# A minibinder against a streptococcal N-acetyltransferase

The binder covers a surface of a Streptococcus N-acetyltransferase made of an exposed strand edge, an arginine-bearing loop, and a short helix that mixes hydrophobic and acidic side chains. The 85-residue minibinder meets it with helices and an extended C-terminal tail.

Target sequence: MSVVKIRSQEPSDGPALFQLYAQQGWDSFSQELLEQLLTASHWLMLEQEGQIIGSARYLTDGLRTVYLCELLVKAEYRRQGYGSQLMAELRRRYPGLRIDLISGADIFYDSLKMTRRGMGYRSKPEI

Starting binder: SRPPSPKEKEMTAENFEVLEEALNSPKFSEEEKEKIRKLREIFKKKGVNINHLDKVSYIVKDKDKELYERLKKVAAFFGDEPQEN

A model of the two together, with the target as the first chain:
Amino acid sequence: MSVVKIRSQEPSDGPALFQLYAQQGWDSFSQELLEQLLTASHWLMLEQEGQIIGSARYLTDGLRTVYLCELLVKAEYRRQGYGSQLMAELRRRYPGLRIDLISGADIFYDSLKMTRRGMGYRSKPEI
Amino acid sequence: SRPPSPKEKEMTAENFEVLEEALNSPKFSEEEKEKIRKLREIFKKKGVNINHLDKVSYIVKDKDKELYERLKKVAAFFGDEPQEN
């Protein structure tokens, strides 16, 4: 198998990210929004042979907290441990900061030695 | 589709071994074992995946720490389903 790399976002990543998110059925993320989010948030890209095959989008103040917004591996590339690799890279880049998230699968984050802190709350956007 | 890597085969086998140990354990009720059998069939049909692993983990977590630790090892490998946090 070809070498897989993890890197920070680049300005040209927008179209590939749009295709990745659309393939997942995350249709609330327009291409325009994703290109704005490339600047407004931080990203790790999982890349194979120049192709983006996964990503993690996060927010941070650089001082206290990393908040993980989305974690996504392209369907064809699942079952190879890449979700854990993205999380490990996030931990490596921010070793002194807490990483917070709302879990969709508790066993995964337990396996990463994270601790459940309580229930999450989310307001719905007003449309 | 891509053939499974040696590591995927190892983790898939470990998952099924954990399920079989749970099914043979007196720690789980017949109702819990029936849920595990249904999840086992889903794994056979769709493959091991984090969302169904999470469901197994809720049955096991407070009943058998050793099996839960083994499930965590499997989950670390298969934790690549989409997460919109």

All structures here are models, and every effect on binding is computed from them rather than measured. Each step makes one or more swaps in the incumbent, the best binder so far.

## The tail and helices around the target's loop and helix

Step 1 swaps aspartate 80 to asparagine, and predicted binding is greatly reduced. Either side chain rests against target Val73 and Arg78 and hydrogen-bonds to the backbone of target Arg79. A negative charge disappears near two arginines and some contacts shift at the tail's tip, but the contacts do not clearly explain so large a loss.

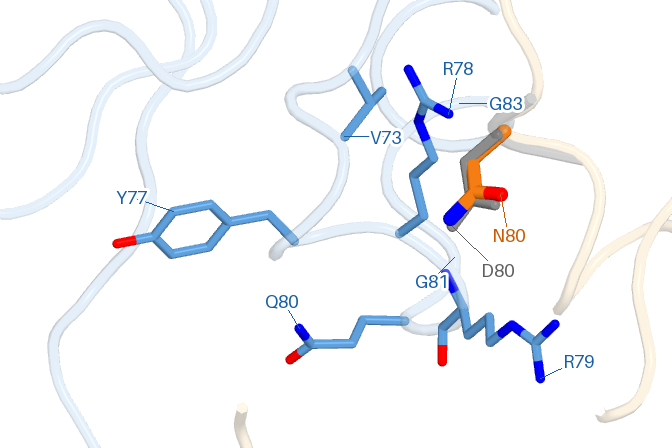
Aspartate 80 to asparagine near target Val73, Arg78 and Arg79, with the old side chain gray, the new one orange and target residues blue. Dashes in these pictures mark polar contacts in a single prediction; the text counts only contacts that most of the models share.

Step 2 combines alanine 75 to aspartate with aspartate 80 to threonine, and is predicted to impair binding severely. The variant cannot be placed reliably on the target. Binder Ala75 had touched target Ile107, so a charge against that hydrophobic side chain is a plausible cost, though neither swap is tested alone.

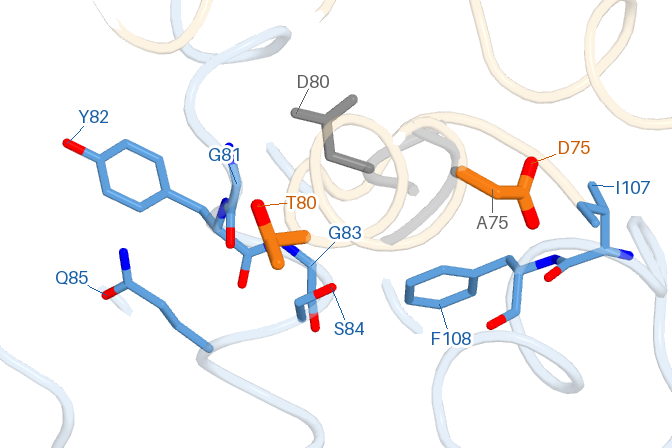
Alanine 75 to aspartate and aspartate 80 to threonine, laid onto the earlier pose near target Gly81, Ser84 and Ile107.

In step 3, lysine 61 to methionine and tyrosine 68 to alanine together reduce predicted binding. Target Asp110 loses both a salt bridge from the lysine and a hydrogen bond from the tyrosine, which also covered target Ile107. The methionine reaches target Arg116 instead, and the alanine finds no lasting partner. The new contacts apparently do not make up for the old.

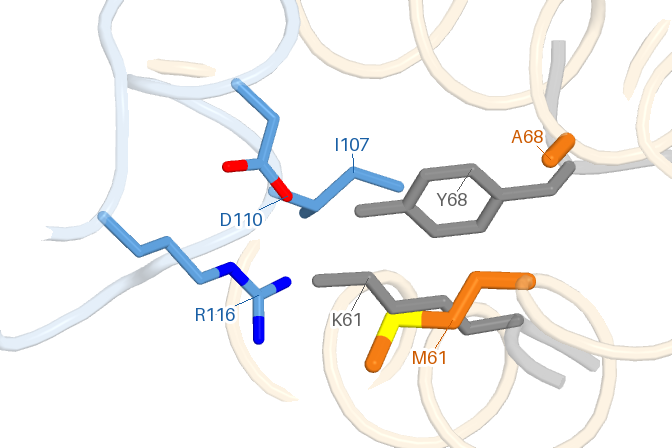
Lysine 61 to methionine and tyrosine 68 to alanine, with target Ile107, Asp110 and Arg116.

Step 4, valine 48 to serine with lysine 72 to arginine, is predicted to impair binding. The serine keeps the backbone hydrogen bond to target Arg79, while the arginine retains the lysine's packing and adds a salt bridge and hydrogen bond to target Asp110. These richer contacts leave the loss unexplained.

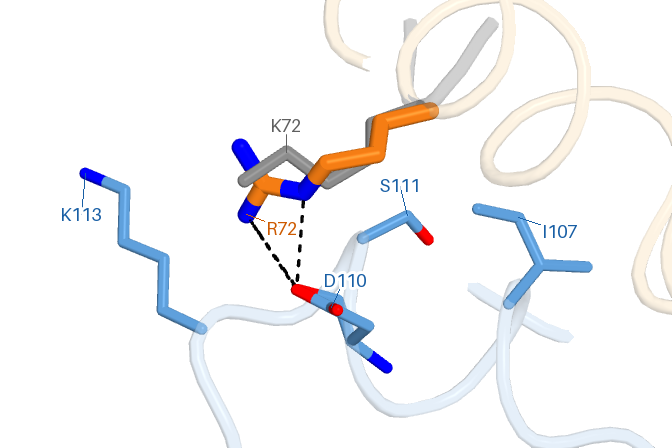
Lysine 72 to arginine beside target Ile107, Asp110 and Ser111.

Step 5 takes glutamate 8 to lysine and glutamate 81 to lysine, and predicted binding falls sharply. Binder Glu8 had leaned on target Arg79, and binder Glu81 had formed a salt bridge with target Arg78. Both lysines only graze the target, probably because this positively charged loop repels them.

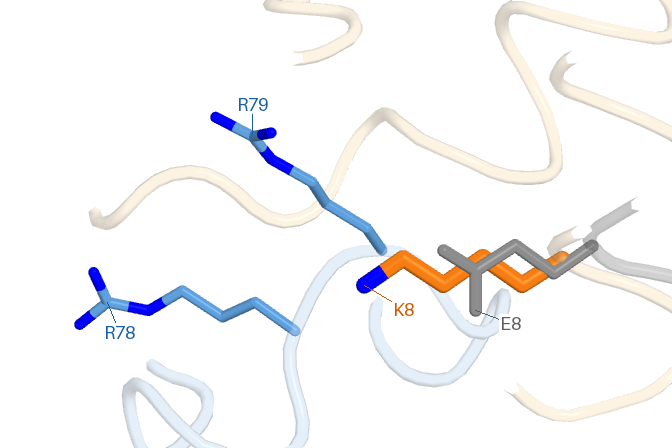
Glutamate 8 to lysine near target Arg78 and Arg79.

## The strand edge and the tail beside it

Step 6 pairs glutamate 8 to leucine with glutamine 83 to methionine, and predicted binding is reduced. The methionine keeps the backbone pairing with target Leu71 and adds packing against target Leu68 and Glu70, but the leucine hardly reaches target Arg79. Both variants lacking binder Glu8 fare worse, which suggests that the acid is useful, although each carries a second swap.

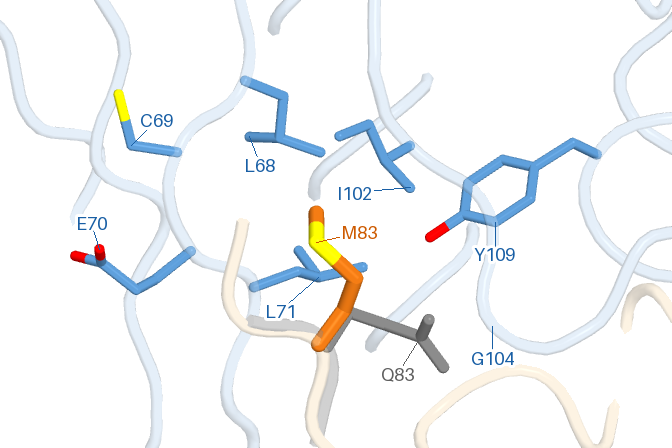
Glutamine 83 to methionine among target Leu68, Glu70 and Leu71.

Step 7, asparagine 85 to serine, is predicted to improve binding. The binder's last residue keeps its backbone hydrogen bonds to target Cys69 and Arg122. It trades packing on target Leu101 and Ile102 for Tyr67 and Cys69, and replaces a hydrogen bond to target Tyr67 with bonds to the backbones of Leu68 and Ile102. A short hydroxyl side chain seems to fit this exposed backbone better than the amide. This design becomes the incumbent.

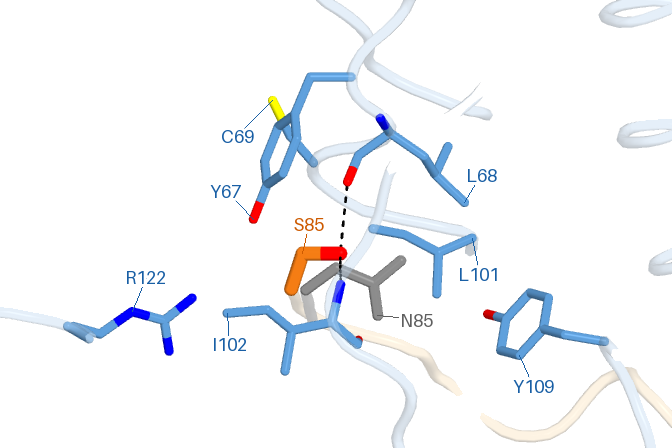
Asparagine 85 to serine with target Tyr67, Leu68, Cys69, Ile102 and Arg122.

With proline 82 to leucine and glutamine 83 to threonine, step 8 reduces predicted binding. The proline had nestled among target Gln24, Trp26, Leu72 and Arg78, whereas the leucine lies against target Leu71 and Phe108. The threonine lacks the glutamine's backbone pairing with target Leu71, and binder Ser85 loses its newly gained hydrogen bonds. The pair appears to pull the tail out of alignment.

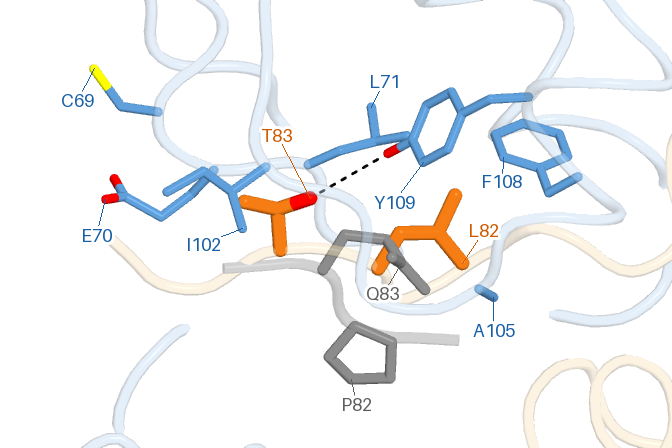
Proline 82 to leucine and glutamine 83 to threonine near target Glu70, Leu71, Phe108 and Tyr109.

Step 9 swaps aspartate 80 to glycine and leaves predicted binding essentially unchanged. The aspartate's contacts with target Val73, Arg78 and Arg79 vanish. Binder Glu81 gives up its salt bridge and settles against target Leu71, Leu72 and Val73, which may compensate. The swap is not kept.

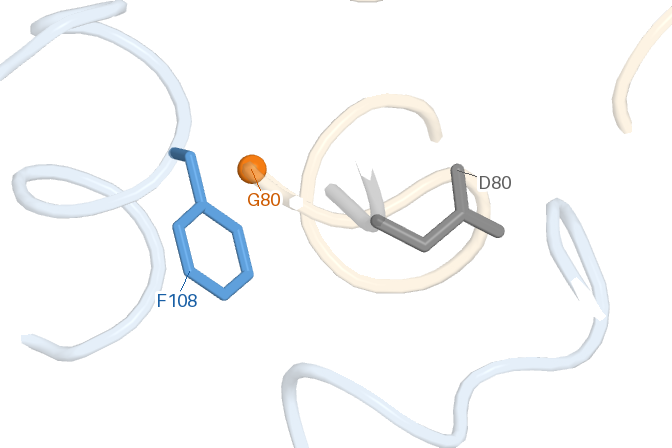
Aspartate 80 to glycine near target Phe108, with the old binder laid onto the new pose.

## The helical face over target Ile107

In step 10, asparagine 51 to isoleucine makes no appreciable difference to predicted binding. The asparagine only brushes target Gly104 and Ala105, and the isoleucine only Gly104, so the position seems too peripheral to contribute much. The incumbent stays.

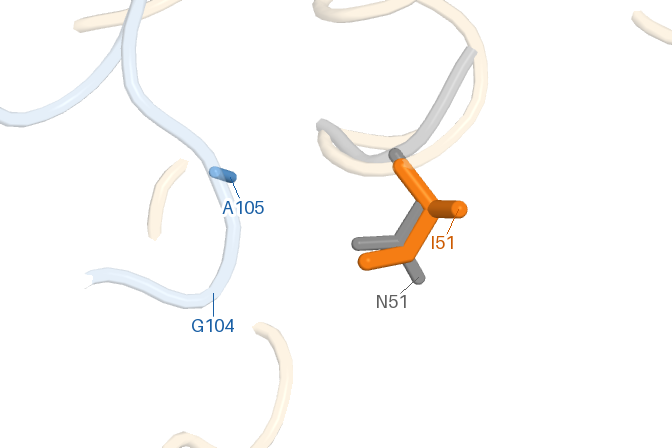
Asparagine 51 to isoleucine beside target Gly104 and Ala105.

Step 11 introduces asparagine 51 to proline and tyrosine 68 to proline, and predicted binding is greatly reduced. No trustworthy bound arrangement emerges. Both positions lie in binder helices, which proline can disrupt because it lacks a backbone amide hydrogen. The tyrosine that met target Ile107 and Asp110 is also gone, and either effect could contribute.

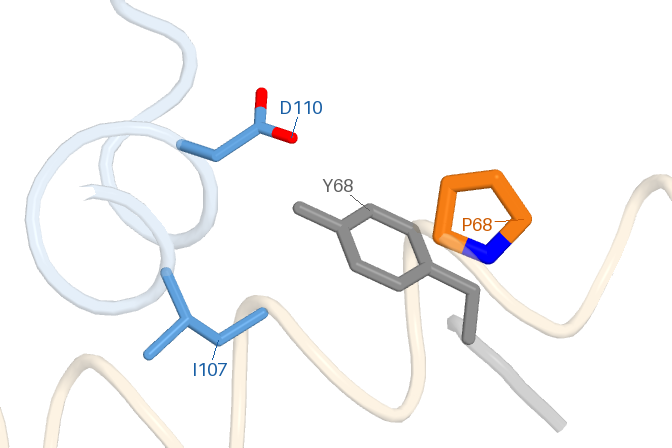
Tyrosine 68 to proline, laid onto the earlier pose beside target Ile107 and Asp110.

Step 12, serine 57 to threonine plus leucine 71 to tyrosine, is predicted to impair binding heavily. Binder Ser57 had sat against target Ile107, with binder Leu71 just within reach of it. Larger side chains may crowd this spot or disturb the binder's own helix packing, but the variant's placement is too uncertain to tell.

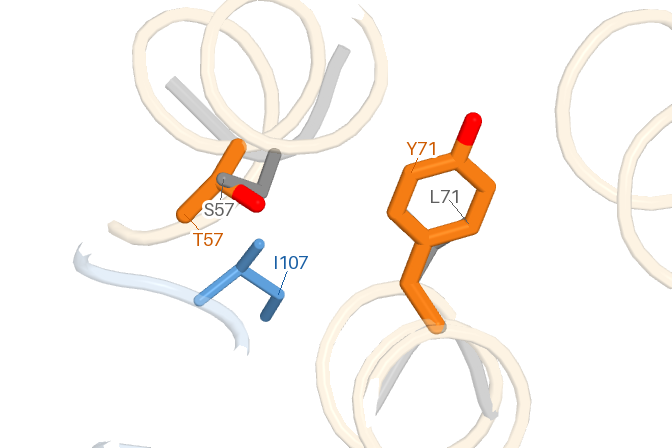
Serine 57 to threonine and leucine 71 to tyrosine around target Ile107.

## The tail's register along the strand

Step 13 makes the swaps lysine 46 to glutamate and proline 82 to aspartate, and predicted binding is improved. Binder Glu46 makes a backbone hydrogen bond to target Arg79, where the incumbent's lysine had no stable contact. The aspartate leaves the proline's site, takes over the backbone pairing with target Leu71 from binder Gln83, and hydrogen-bonds to target Gly104 and Tyr109. Binder Asp80 now pairs with the backbone of target Val73. The shifted register or the extra negative charge may help, and both swaps are carried forward.

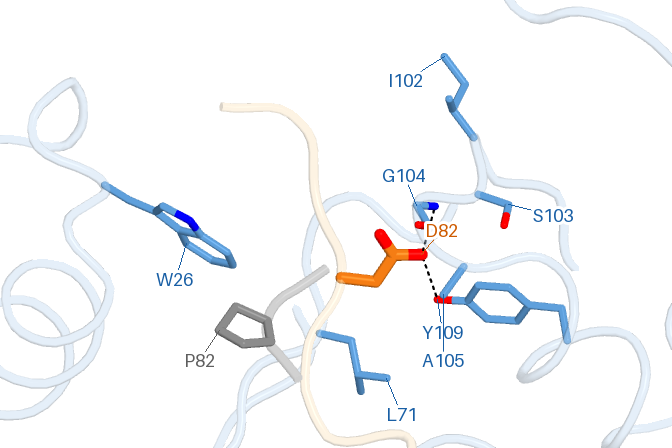
Proline 82 to aspartate with target Trp26, Leu71, Gly104 and Tyr109.

Step 14 returns to aspartate 80 to glycine, which is now predicted to improve binding. The glycine surrenders the aspartate's hydrogen bonds and only skims the target. Elsewhere, binder Glu8 gains a salt bridge with target Arg79 and binder Arg2 bonds to the backbone of target Arg78, while binder Glu46 loses its hydrogen bond. Glycine's flexibility may let the tail resettle. The same swap was neutral in step 9, so its benefit seems to depend on one or both swaps from step 13. It joins the incumbent.

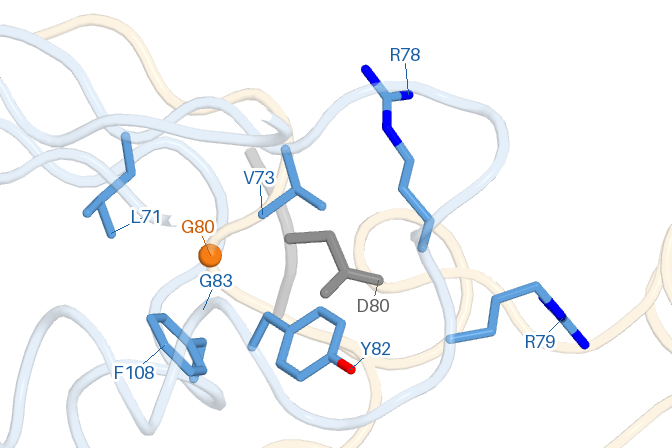
Aspartate 80 to glycine among target Leu71, Val73, Arg78, Arg79 and Phe108.

In step 15, serine 85 to arginine sharply reduces predicted binding. The serine's hydrogen bonds to target Leu68, Cys69, Ile102 and Arg122 all disappear, leaving only a glancing contact with target Gly104. Arginine is probably too long for a site that accommodates serine or asparagine.

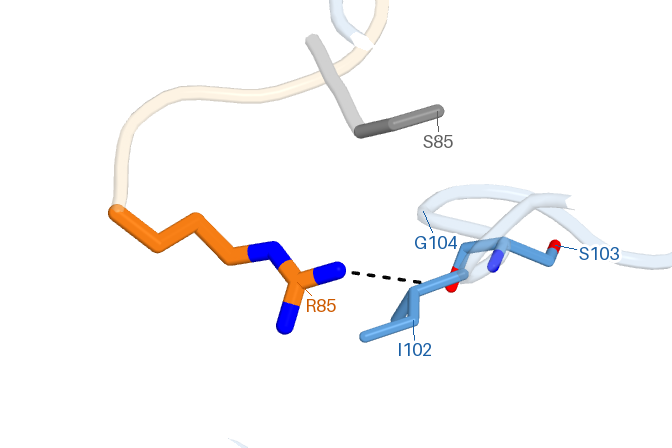
Serine 85 to arginine near target Ile102, Ser103 and Gly104, with the old binder laid onto the new pose.

## The ring against the arginine loop

Step 16 combines lysine 61 to arginine with phenylalanine 77 to histidine, and predicted binding is about the same. The arginine preserves the salt bridge with target Asp110. The histidine still lies on target Arg79 and Gln80 and pairs with the backbone of target Gly81, adding a hydrogen bond to the Arg79 backbone. Both seem to do their predecessors' jobs, and neither is kept.

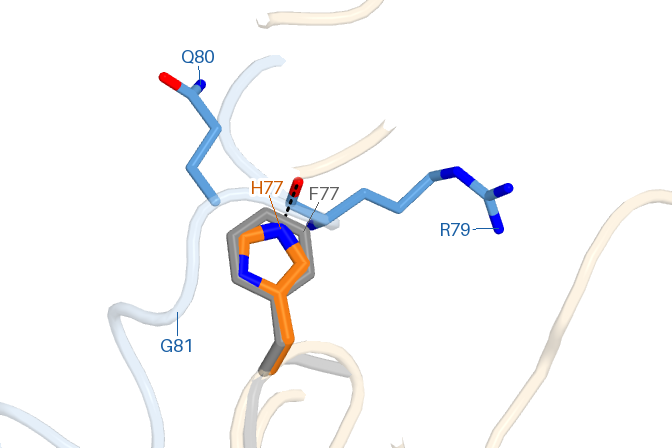
Phenylalanine 77 to histidine against target Arg79, Gln80 and Gly81.

Step 17, phenylalanine 77 to tyrosine, leaves predicted binding effectively unchanged. The ring keeps its contacts with target Arg79, Gln80 and Gly81 and adds a hydrogen bond to the Arg79 backbone. Such a bond may only replace one with water, bringing little net gain. The incumbent stands.

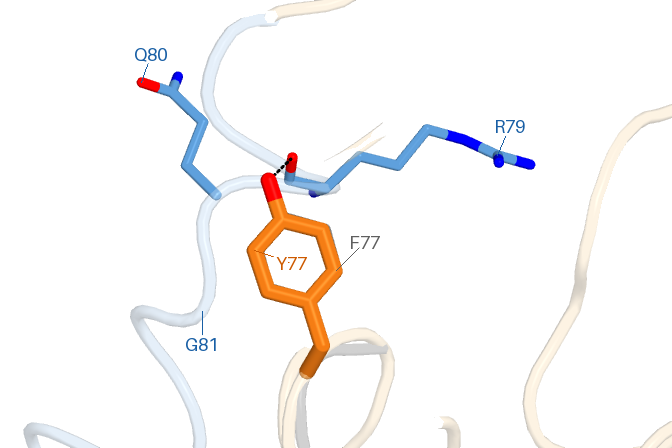
Phenylalanine 77 to tyrosine against target Arg79, Gln80 and Gly81.

## The whole interface

The best design is the incumbent from step 14, whose predicted binding is greatly improved over the start and whose interface is confidently modelled. It carries lysine 46 to glutamate, aspartate 80 to glycine, proline 82 to aspartate and asparagine 85 to serine.

Final binder: SRPPSPKEKEMTAENFEVLEEALNSPKFSEEEKEKIRKLREIFKKEGVNINHLDKVSYIVKDKDKELYERLKKVAAFFGGEDQES

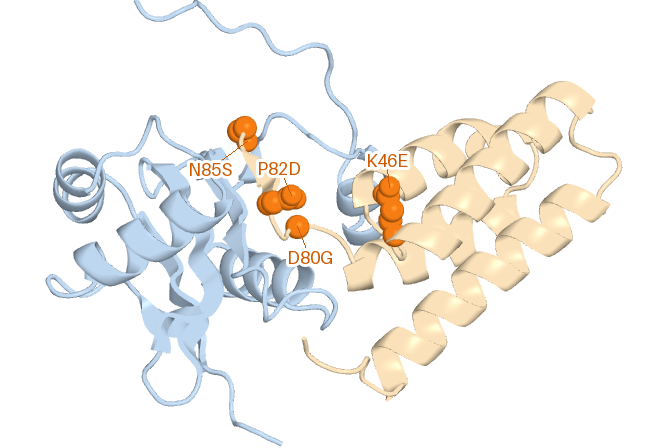
The final complex, with the target pale blue, the binder pale orange and side chains that differ from the start as orange spheres.

Along the strand edge, the predictions favor a tail that pairs backbone to backbone: binder Glu81 with target Val73, binder Gln83 once again with target Leu71, and binder Ser85 with target Cys69. A small polar residue suits binder position 85, and glycine helps at 80 once Glu46 and Asp82 are present.

At the arginine loop they favor acids and a ring. In the final model, binder Glu8 forms a salt bridge with target Arg79, and binder Asp82 has moved to form one with target Arg78. Phenylalanine, tyrosine and apparently histidine serve about equally at binder position 77.

At the target's helix they favor keeping small binder residues Ser57 and Ala75 alongside Tyr68 and Lys72 around target Ile107, with a positive side chain at binder position 61 for target Asp110.

The predictions argue against arginine at the tail's tip and, in the starting design, asparagine at binder position 80. On the less direct evidence of paired swaps, they also disfavor lysines facing the arginine loop, prolines in the binder's helices, and added bulk or negative charge beside target Ile107.